The target is a CDI immunity protein domain-containing protein from Bacillota, or possibly one domain of it: MIINNKNKSKIEELLNLYYWVIGDEKLLFVLDKYSNCEGFGVENIWCCFANEFQEWEEDYFGESGVEYYFDYPALEKDCMVILTYKEFYEYLLDFCKKYVEKHSEEKDIIYEYLNNIKVNLNLNL

The starting binder is a helical minibinder: MLTVEDVDAALEYVLRNGDDLSEEDKMEALAILLKIKEALRVANGEDPETGTYEAWLERRRSR

A model of the two together, with the target as the first chain:
């Protein structure tokens, strides 16, 4: 099932589940993966970039973008959220701002990774 | 002994029987169970930082 991008509260709910499970201990590792246009995930919750599929592959979801995928039984059925690079970065930035409020000692490194991600996704923000 | 299948059963129980929980409490319960599932994978010798993600991608590519 693909979640409609007009349902922003549902998207936020699902991304919060993803980052909750990843945990604070893996946040810097995941940001490093994102700076290389690579996803990450653990059992039942996943994130991947469009460049990880070829257009002839069944799971191809476009030339650009980021997919968050939730395998049953993380949700009642398999579910995916597909974001543009801009949407992905905006949600990520919001999460990281909240994280830095509780972990101010990591502010500089977090924002360095965020800038690298923004540059590598060619975003004018 | 606790197994990944036991955790999957608990996840399924929360999904089927969690209607009395607030949405926030339901999501928190799911998240805790998923972290327990990861911990069991690590205890069984799996590498959470590289091995499981690449295996997941290969499963999607192999269809």
């Amino acid at each position: 099932m693909i979640i409609n991008n007009k349902n922003k509260s549902k998207i936020e709910e699902l991304l919060n589940l993803y980052y909750w499970v990843i945990g604070d201990e893996k946040l810097l590792f995941v940001l490093d993966k994102y700076s290389n246009c690579e996803g990450f995930g653990v059992e039942n919750i996943w994130c991947c970039f469009a460049n990880e599929f070829q257009e002839w592959e069944e799971d191809y979801f476009g030339e650009s973008g980021v997919e968050y995928y939730f395998d049953y039984p993380a949700l009642e059925k398999d579910c995916m959220v597909i974001l543009t690079y801009k949407e992905f970065y905006e949600y990520l930035l919001d999460f990281c701002k909240k994280y830095v409020e509780k972990h101010s000692e990591e502010k500089d490194i977090i924002y360095e990774y965020l800038n690298n991600i923004k540059v590598n996704l060619n975003l004018n923000l | 002994m606790l197994t990944v299948e036991d955790v999957d059963a608990a996840l399924e129980y929360v999904l089927r029987n969690g209607d009395d929980l607030s949405e926030e409490d339901k999501m928190e319960a799911l998240a805790i169970l998923l972290k327990i599932k990861e911990a069991l994978r690590v205890a069984n010798g799996e590498d959470p930082e590289t091995g499981t993600y690449e295996a997941w991608l290969e499963r999607r590519r192999s269809r």

The site includes the target's helical residues from Glu13 to Lys26, a stretch from Val42 to Phe53, and a loop around Pro73. All structures and binding effects here are computed, with nothing measured in an assay.

Each candidate is compared with the reference, the best design so far. Changed residues belong to the binder, and the residues they touch belong to the target.

## Positions 11 and 38

Leu11 rests against Pro73, while Glu38 touches Val42 and forms a salt bridge with Lys26. Is Leu11Pro + Glu38Met a good idea for binding?

A bad idea: predicted binding drops, and the reference stays. The binder shifts, Pro11 still meets Pro73, and Met38 touches Val21 and Val42. The lost salt bridge or proline's disruption of the first helix could be responsible.

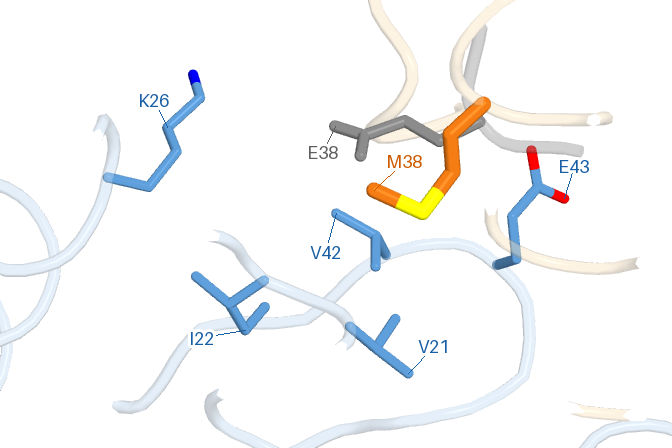
Glu38Met near Val21, Lys26 and Val42, with the old side chain gray, the new one orange and target residues blue. The close-ups each come from a single predicted structure, whose polar contacts are dashed; the text follows the consensus of the predictions, so the two can differ.

## Position 15

Leu15 lies against Tyr72, Pro73, Leu75 and Glu76. Does Leu15Ile increase or decrease predicted binding, or leave it unchanged?

It is about unchanged, so the reference stays. Ile15 trades Tyr72 for Ala74, apparently an even exchange of greasy contacts.

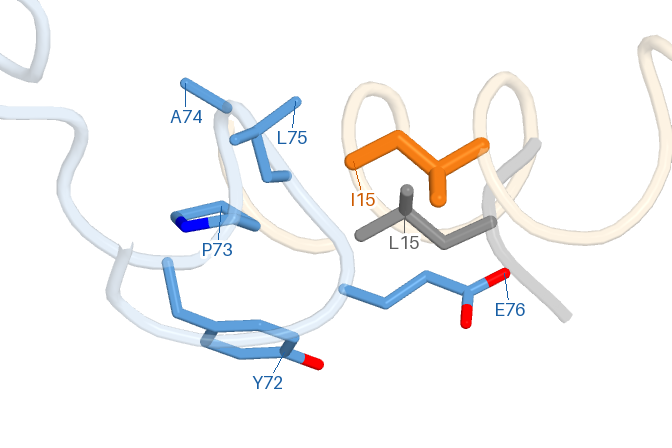
Leu15Ile beside the target's Tyr72 to Glu76.

## Positions 15 and 35

Leu15 sits on that same loop, while Lys35 hydrogen-bonds to Val21's backbone and pairs with Glu25. Is Leu15Asn + Lys35Arg expected to increase affinity?

Yes, an increase is expected, and this becomes the reference. Asn15 hydrogen-bonds to the backbone of Pro73 and Ala74. Arg35 keeps lysine's partners and adds Ile22's backbone. Both plausibly help by satisfying exposed backbone groups, though their shares are unknown.

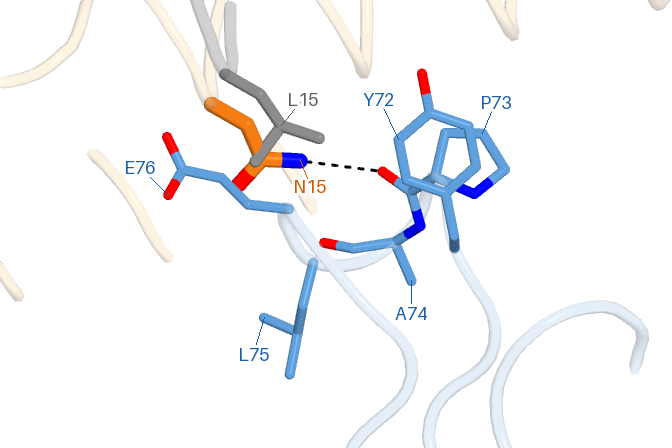
Leu15Asn beside the target's Pro73, Ala74 and neighbors.

## Positions 60 and 63

Arg60 touches Phe53 and Tyr69 and pairs with Asp59 and Glu67; Arg63 also pairs with Asp59. Would Arg60Tyr + Arg63Glu make the modelled binding any different?

Yes, weaker, so both are dropped. Tyr60 only grazes Asp59, and Glu63 finds no lasting partner. This acidic patch probably prefers positive charge.

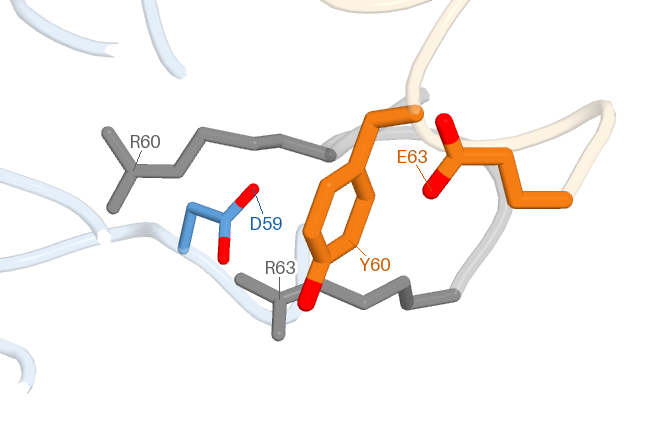
Arg60Tyr + Arg63Glu near Asp59, with the old binder laid onto the new pose.

## Positions 15 and 35 again

Asn15 and Arg35 both hydrogen-bond to the target's backbone. Would Asn15Phe + Arg35Lys count as affinity maturation?

No, predicted affinity erodes, and the reference stays. Phe15 leans on Pro73, Ala74 and Leu75, while Lys35 keeps only the Glu25 salt bridge. Losing the backbone bonds at both positions is the likely cost.

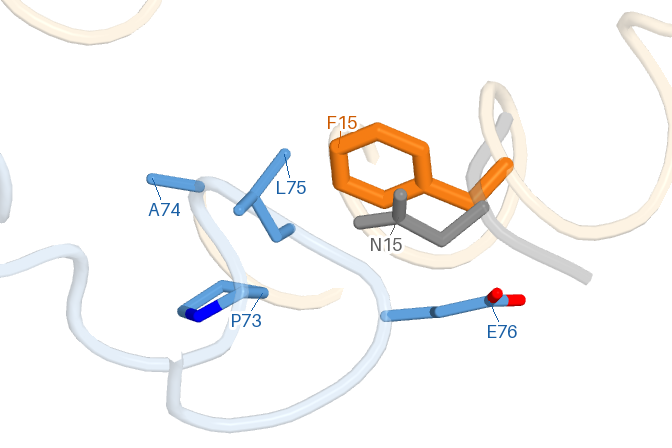
Asn15Phe beside the target's Pro73 to Glu76.

## Positions 11 and 15

Leu11 covers Pro73, and Asn15 bonds to the same loop. Is Leu11Gly + Asn15Leu likely to harm binding?

Yes, the prediction is much worse, and neither is kept. No reliable bound arrangement emerges, so contacts cannot explain it. In general, glycine loosens a helix, and leucine cannot make asparagine's side-chain hydrogen bonds.

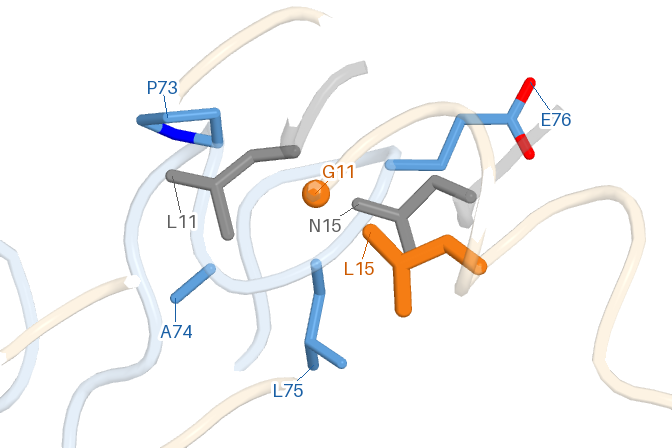
Leu11Gly + Asn15Leu with the target's Pro73 to Glu76.

## Positions 12 and 23

Glu12 hydrogen-bonds to Tyr72, and Glu23 sits close to the like-charged Glu13. How about Glu12Val + Glu23Val: good idea or bad?

Good idea: predicted affinity rises, making this the reference. The valines touch the same two partners, without the hydrogen bond. Relief of repulsion at Glu13 may contribute, as may shedding negative charge near an acidic target.

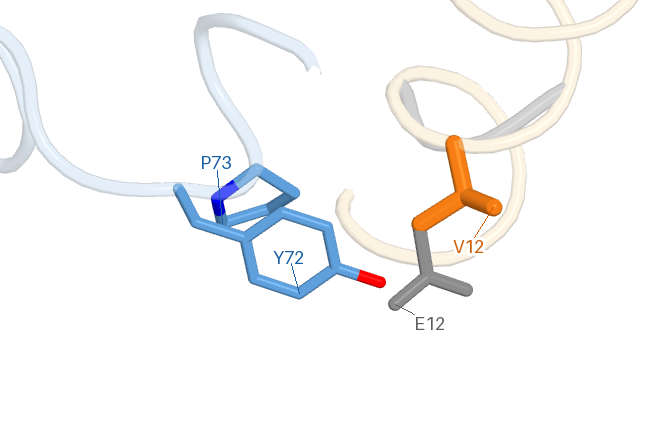
Glu12Val beside the target's Tyr72 and Pro73.

## Position 11

Leu11, in the first helix, contacts Pro73. How should the effect of Leu11Pro alone be classified?

Predicted binding is greatly decreased, and leucine stays. Pro11 still touches Pro73, so the contacts explain little. Proline lacks the backbone hydrogen a helix needs and probably distorts this one.

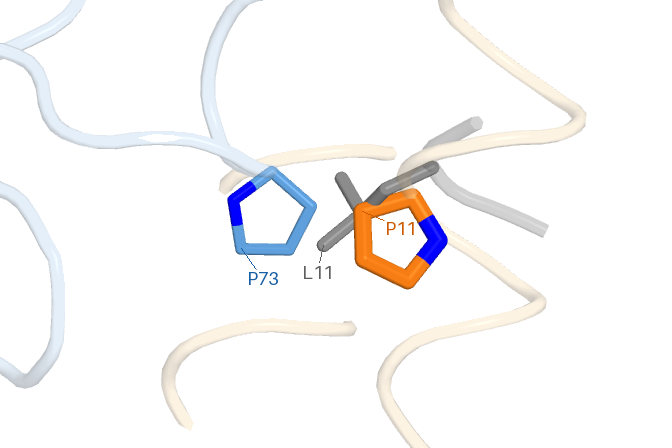
Leu11Pro beside the target's Pro73.

## Positions 24 and 34

Glu24 has no lasting partner, while Leu34 nestles among Val21, Asn44 and Ala74. Is Glu24Leu + Leu34Phe expected to raise affinity?

No, a large decrease is expected, and the reference stays. Leu24 reaches Trp20 and Phe34 adds Glu43 and Ile45, but the binder's Arg35 loses Val21. The ring may be too bulky here.

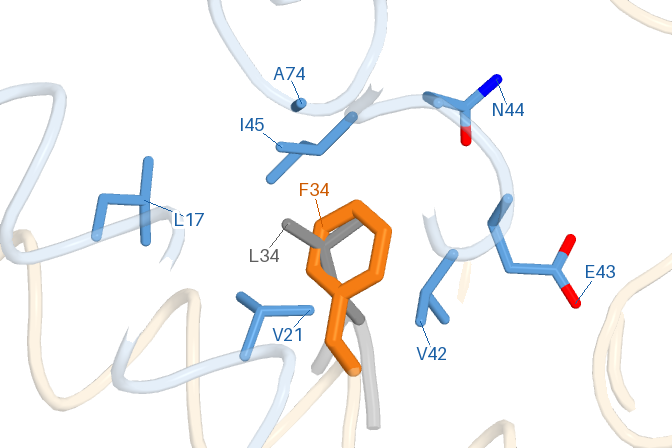
Leu34Phe among the target's Val21, Asn44, Ile45 and Ala74.

## Positions 37 and 61

Lys37 pairs with Glu43 and hydrogen-bonds to Asn44; Arg61 pairs with Glu52 and touches Phe53. Would Lys37Asn + Arg61Ser bind any differently in the model?

Yes, far more weakly, so neither carries forward. Asn37 merely touches Glu43, and Ser61 has no stable contact. Short, neutral side chains apparently cannot replace these salt bridges.

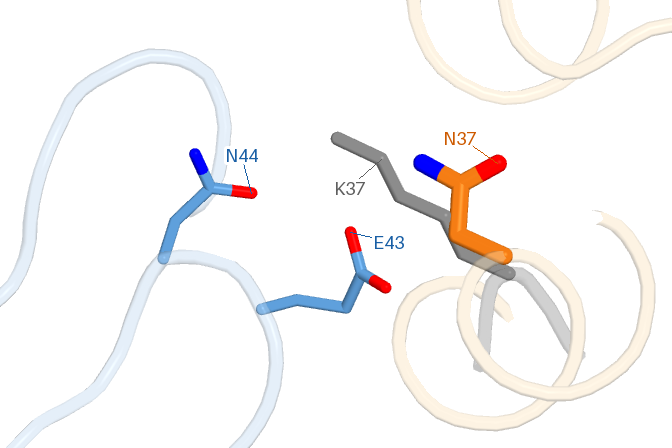
Lys37Asn beside the target's Glu43 and Asn44.

## Positions 30 and 60

Leu30 brushes Leu17, Ala74 and Leu75, while Arg60 pairs with Asp59 and Glu67. Would Leu30Ile + Arg60Gln mature affinity?

No, computed affinity falls, and both are dropped. Ile30 settles against Leu17 and Ala74, but Gln60 only skims Asp71. As with tyrosine at 60, the missing charge is a likely cause.

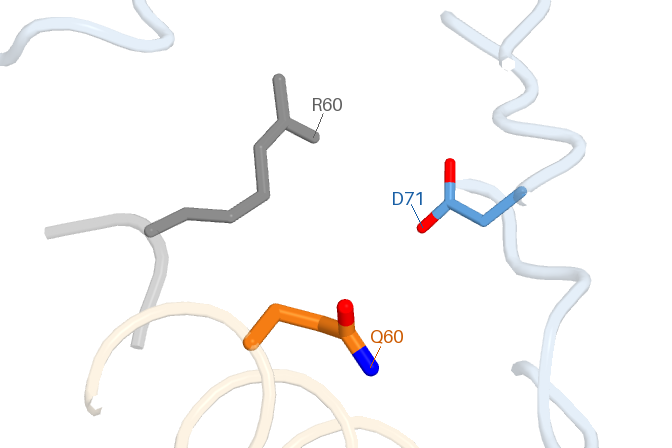
Arg60Gln near Asp71, with the old binder laid onto the new pose.

## Position 30

Leu30 lightly contacts Leu17, Ala74 and Leu75. Is Leu30Lys likely to be harmful?

Yes, it is predicted to harm binding, so leucine stays. Lys30 hydrogen-bonds to Ala74's backbone, while the binder's Asn15 loses its own bond there. Lysine may compete with it and suit these greasy surroundings poorly.

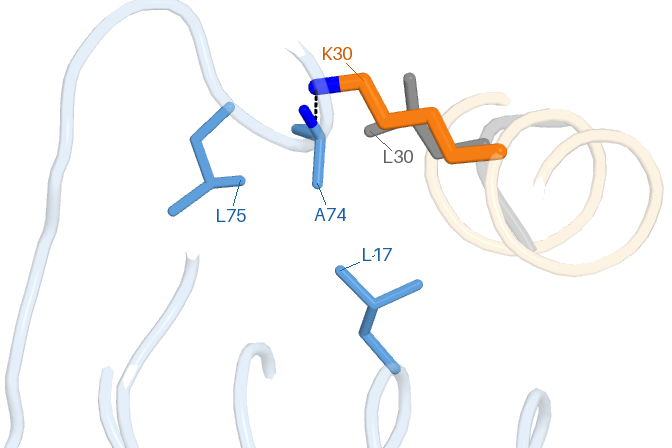
Leu30Lys near the target's Leu17, Ala74 and Leu75.

## Positions 52 and 53

Thr52 grazes Trp46. Tyr53 lies against Gly39, Phe40, Trp46 and Cys48, hydrogen-bonding to Glu52 and Cys47's backbone. Is Thr52Glu + Tyr53Thr a good move or a bad one?

Neither, really: predicted binding holds steady, and the reference stays. The new glutamate also just grazes Trp46. Thr53 keeps most of tyrosine's partners, suggesting the ring is dispensable.

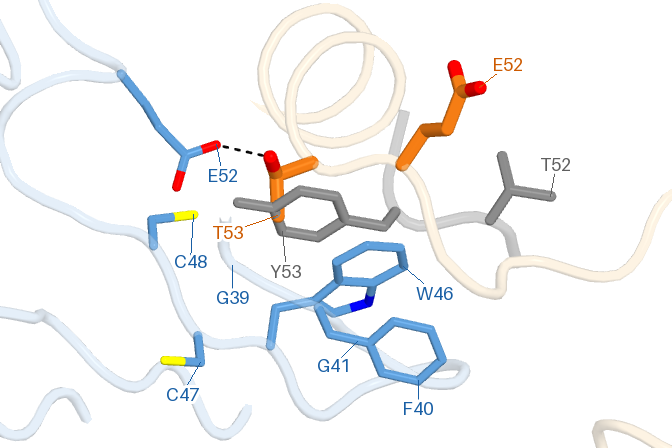
Thr52Glu + Tyr53Thr near the target's Phe40, Trp46, Cys48 and Glu52.

## Position 53

Tyr53 spans that same patch and hydrogen-bonds to the target's Glu52. Is binding predicted to be increased, decreased or unchanged by Tyr53Lys?

Increased, and this becomes the reference. Lys53 gives up most of the packing but keeps Trp46 and forms a salt bridge with Glu52. That charge pairing, which neither tyrosine nor threonine offers, probably outweighs the loss.

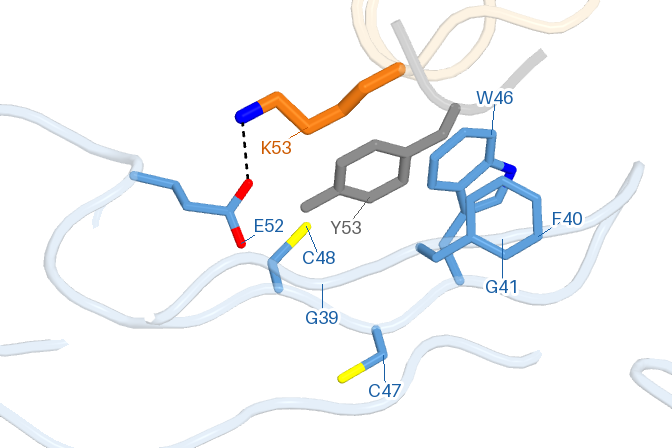
Tyr53Lys near the target's Trp46 and Glu52.

## Positions 34 and 57

Leu34 contacts Val21, Asn44, Ile45 and Ala74, and Leu57 rests against Phe53. Should Leu34Phe + Leu57Thr be expected to increase affinity?

No, a steep decrease is expected, and neither is kept. Phe34 adds Glu43, Thr57 scarcely reaches Phe53, and the binder's Arg35 loses its backbone bonds. Both Phe34 candidates disturb Arg35, which suggests crowding, though neither tests the ring alone.

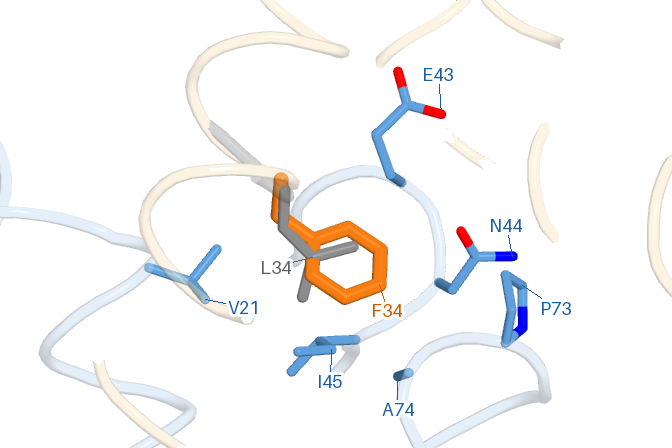
Leu34Phe among the target's Val21, Glu43, Ile45 and Ala74.

## Positions 23 and 37

Val23 touches Glu13, while Lys37 engages Glu43 and Asn44. Would Val23Glu + Lys37Met alter the computed binding?

Yes, it becomes much weaker, and the reference stays. Glu23 gains a salt bridge with Lys10 but again sits near Glu13. Met37 touches Glu43 without polar bonds. Both changes plausibly worsen the charge match.

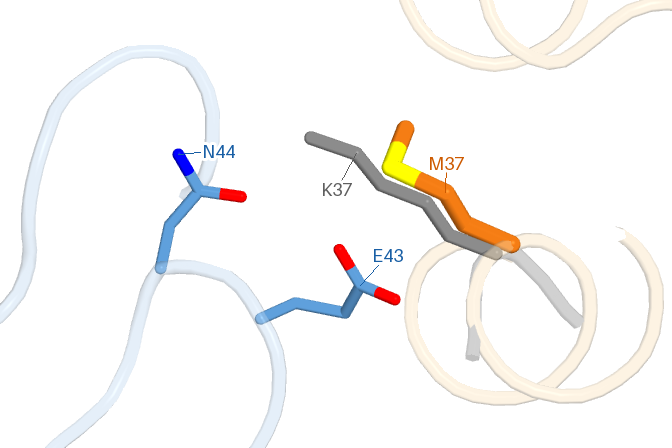
Lys37Met beside the target's Glu43 and Asn44.

## Positions 11 and 35

Leu11 contacts Pro73; Arg35 bonds to the backbone of Val21 and Ile22 and pairs with Glu25. Is Leu11Ala + Arg35Asn an affinity-maturing change?

No, modelled affinity declines, and both are dropped. Ala11 still meets Pro73, but Asn35 retains only the Val21 bond. Arginine's reach and charge are probably missed, and perhaps leucine's bulk too.

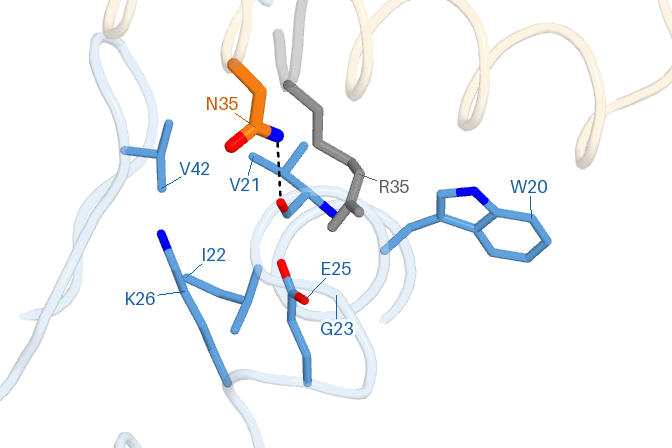
Arg35Asn near the target's Val21, Ile22 and Glu25.

## The resulting binder

The best design carries Glu12Val + Leu15Asn + Glu23Val + Lys35Arg + Tyr53Lys: MLTVEDVDAALVYVNRNGDDLSVEDKMEALAILLRIKEALRVANGEDPETGTKEAWLERRRSR

It is predicted to bind far better than the start, with a confidently modelled interface.

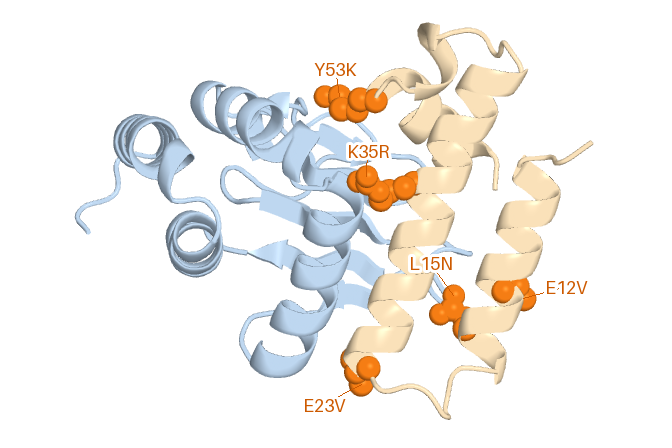
The final complex, with the target pale blue, the binder pale orange and the changed side chains as orange spheres.

## What this target wants

The predictions favor positive side chains facing the target's acids: binder Arg35 at Glu25, Lys37 at Glu43, Lys53 at Glu52, and arginines at 60, 61 and 63 near Asp59, Asp71 and Asp78. They also favor hydrogen bonds to exposed target backbone, from Asn15 and Arg35.

Between these, they favor moderately sized greasy residues: binder Leu11 on Pro73, Val12 on Tyr72, Val23 beside Glu13, Leu30 near Leu17, and Leu34 between Val21 and Ala74. The binder's Trp56, never varied, covers Trp46, Cys48 and Tyr69.

They argue against proline at 11, lysine at 30 and, less certainly, glycine at 11, an acid at 23, a ring at 34, or removing charge from 35, 37 and 60. Of the favored changes, only Tyr53Lys is tested alone, so the others are supported as pairs.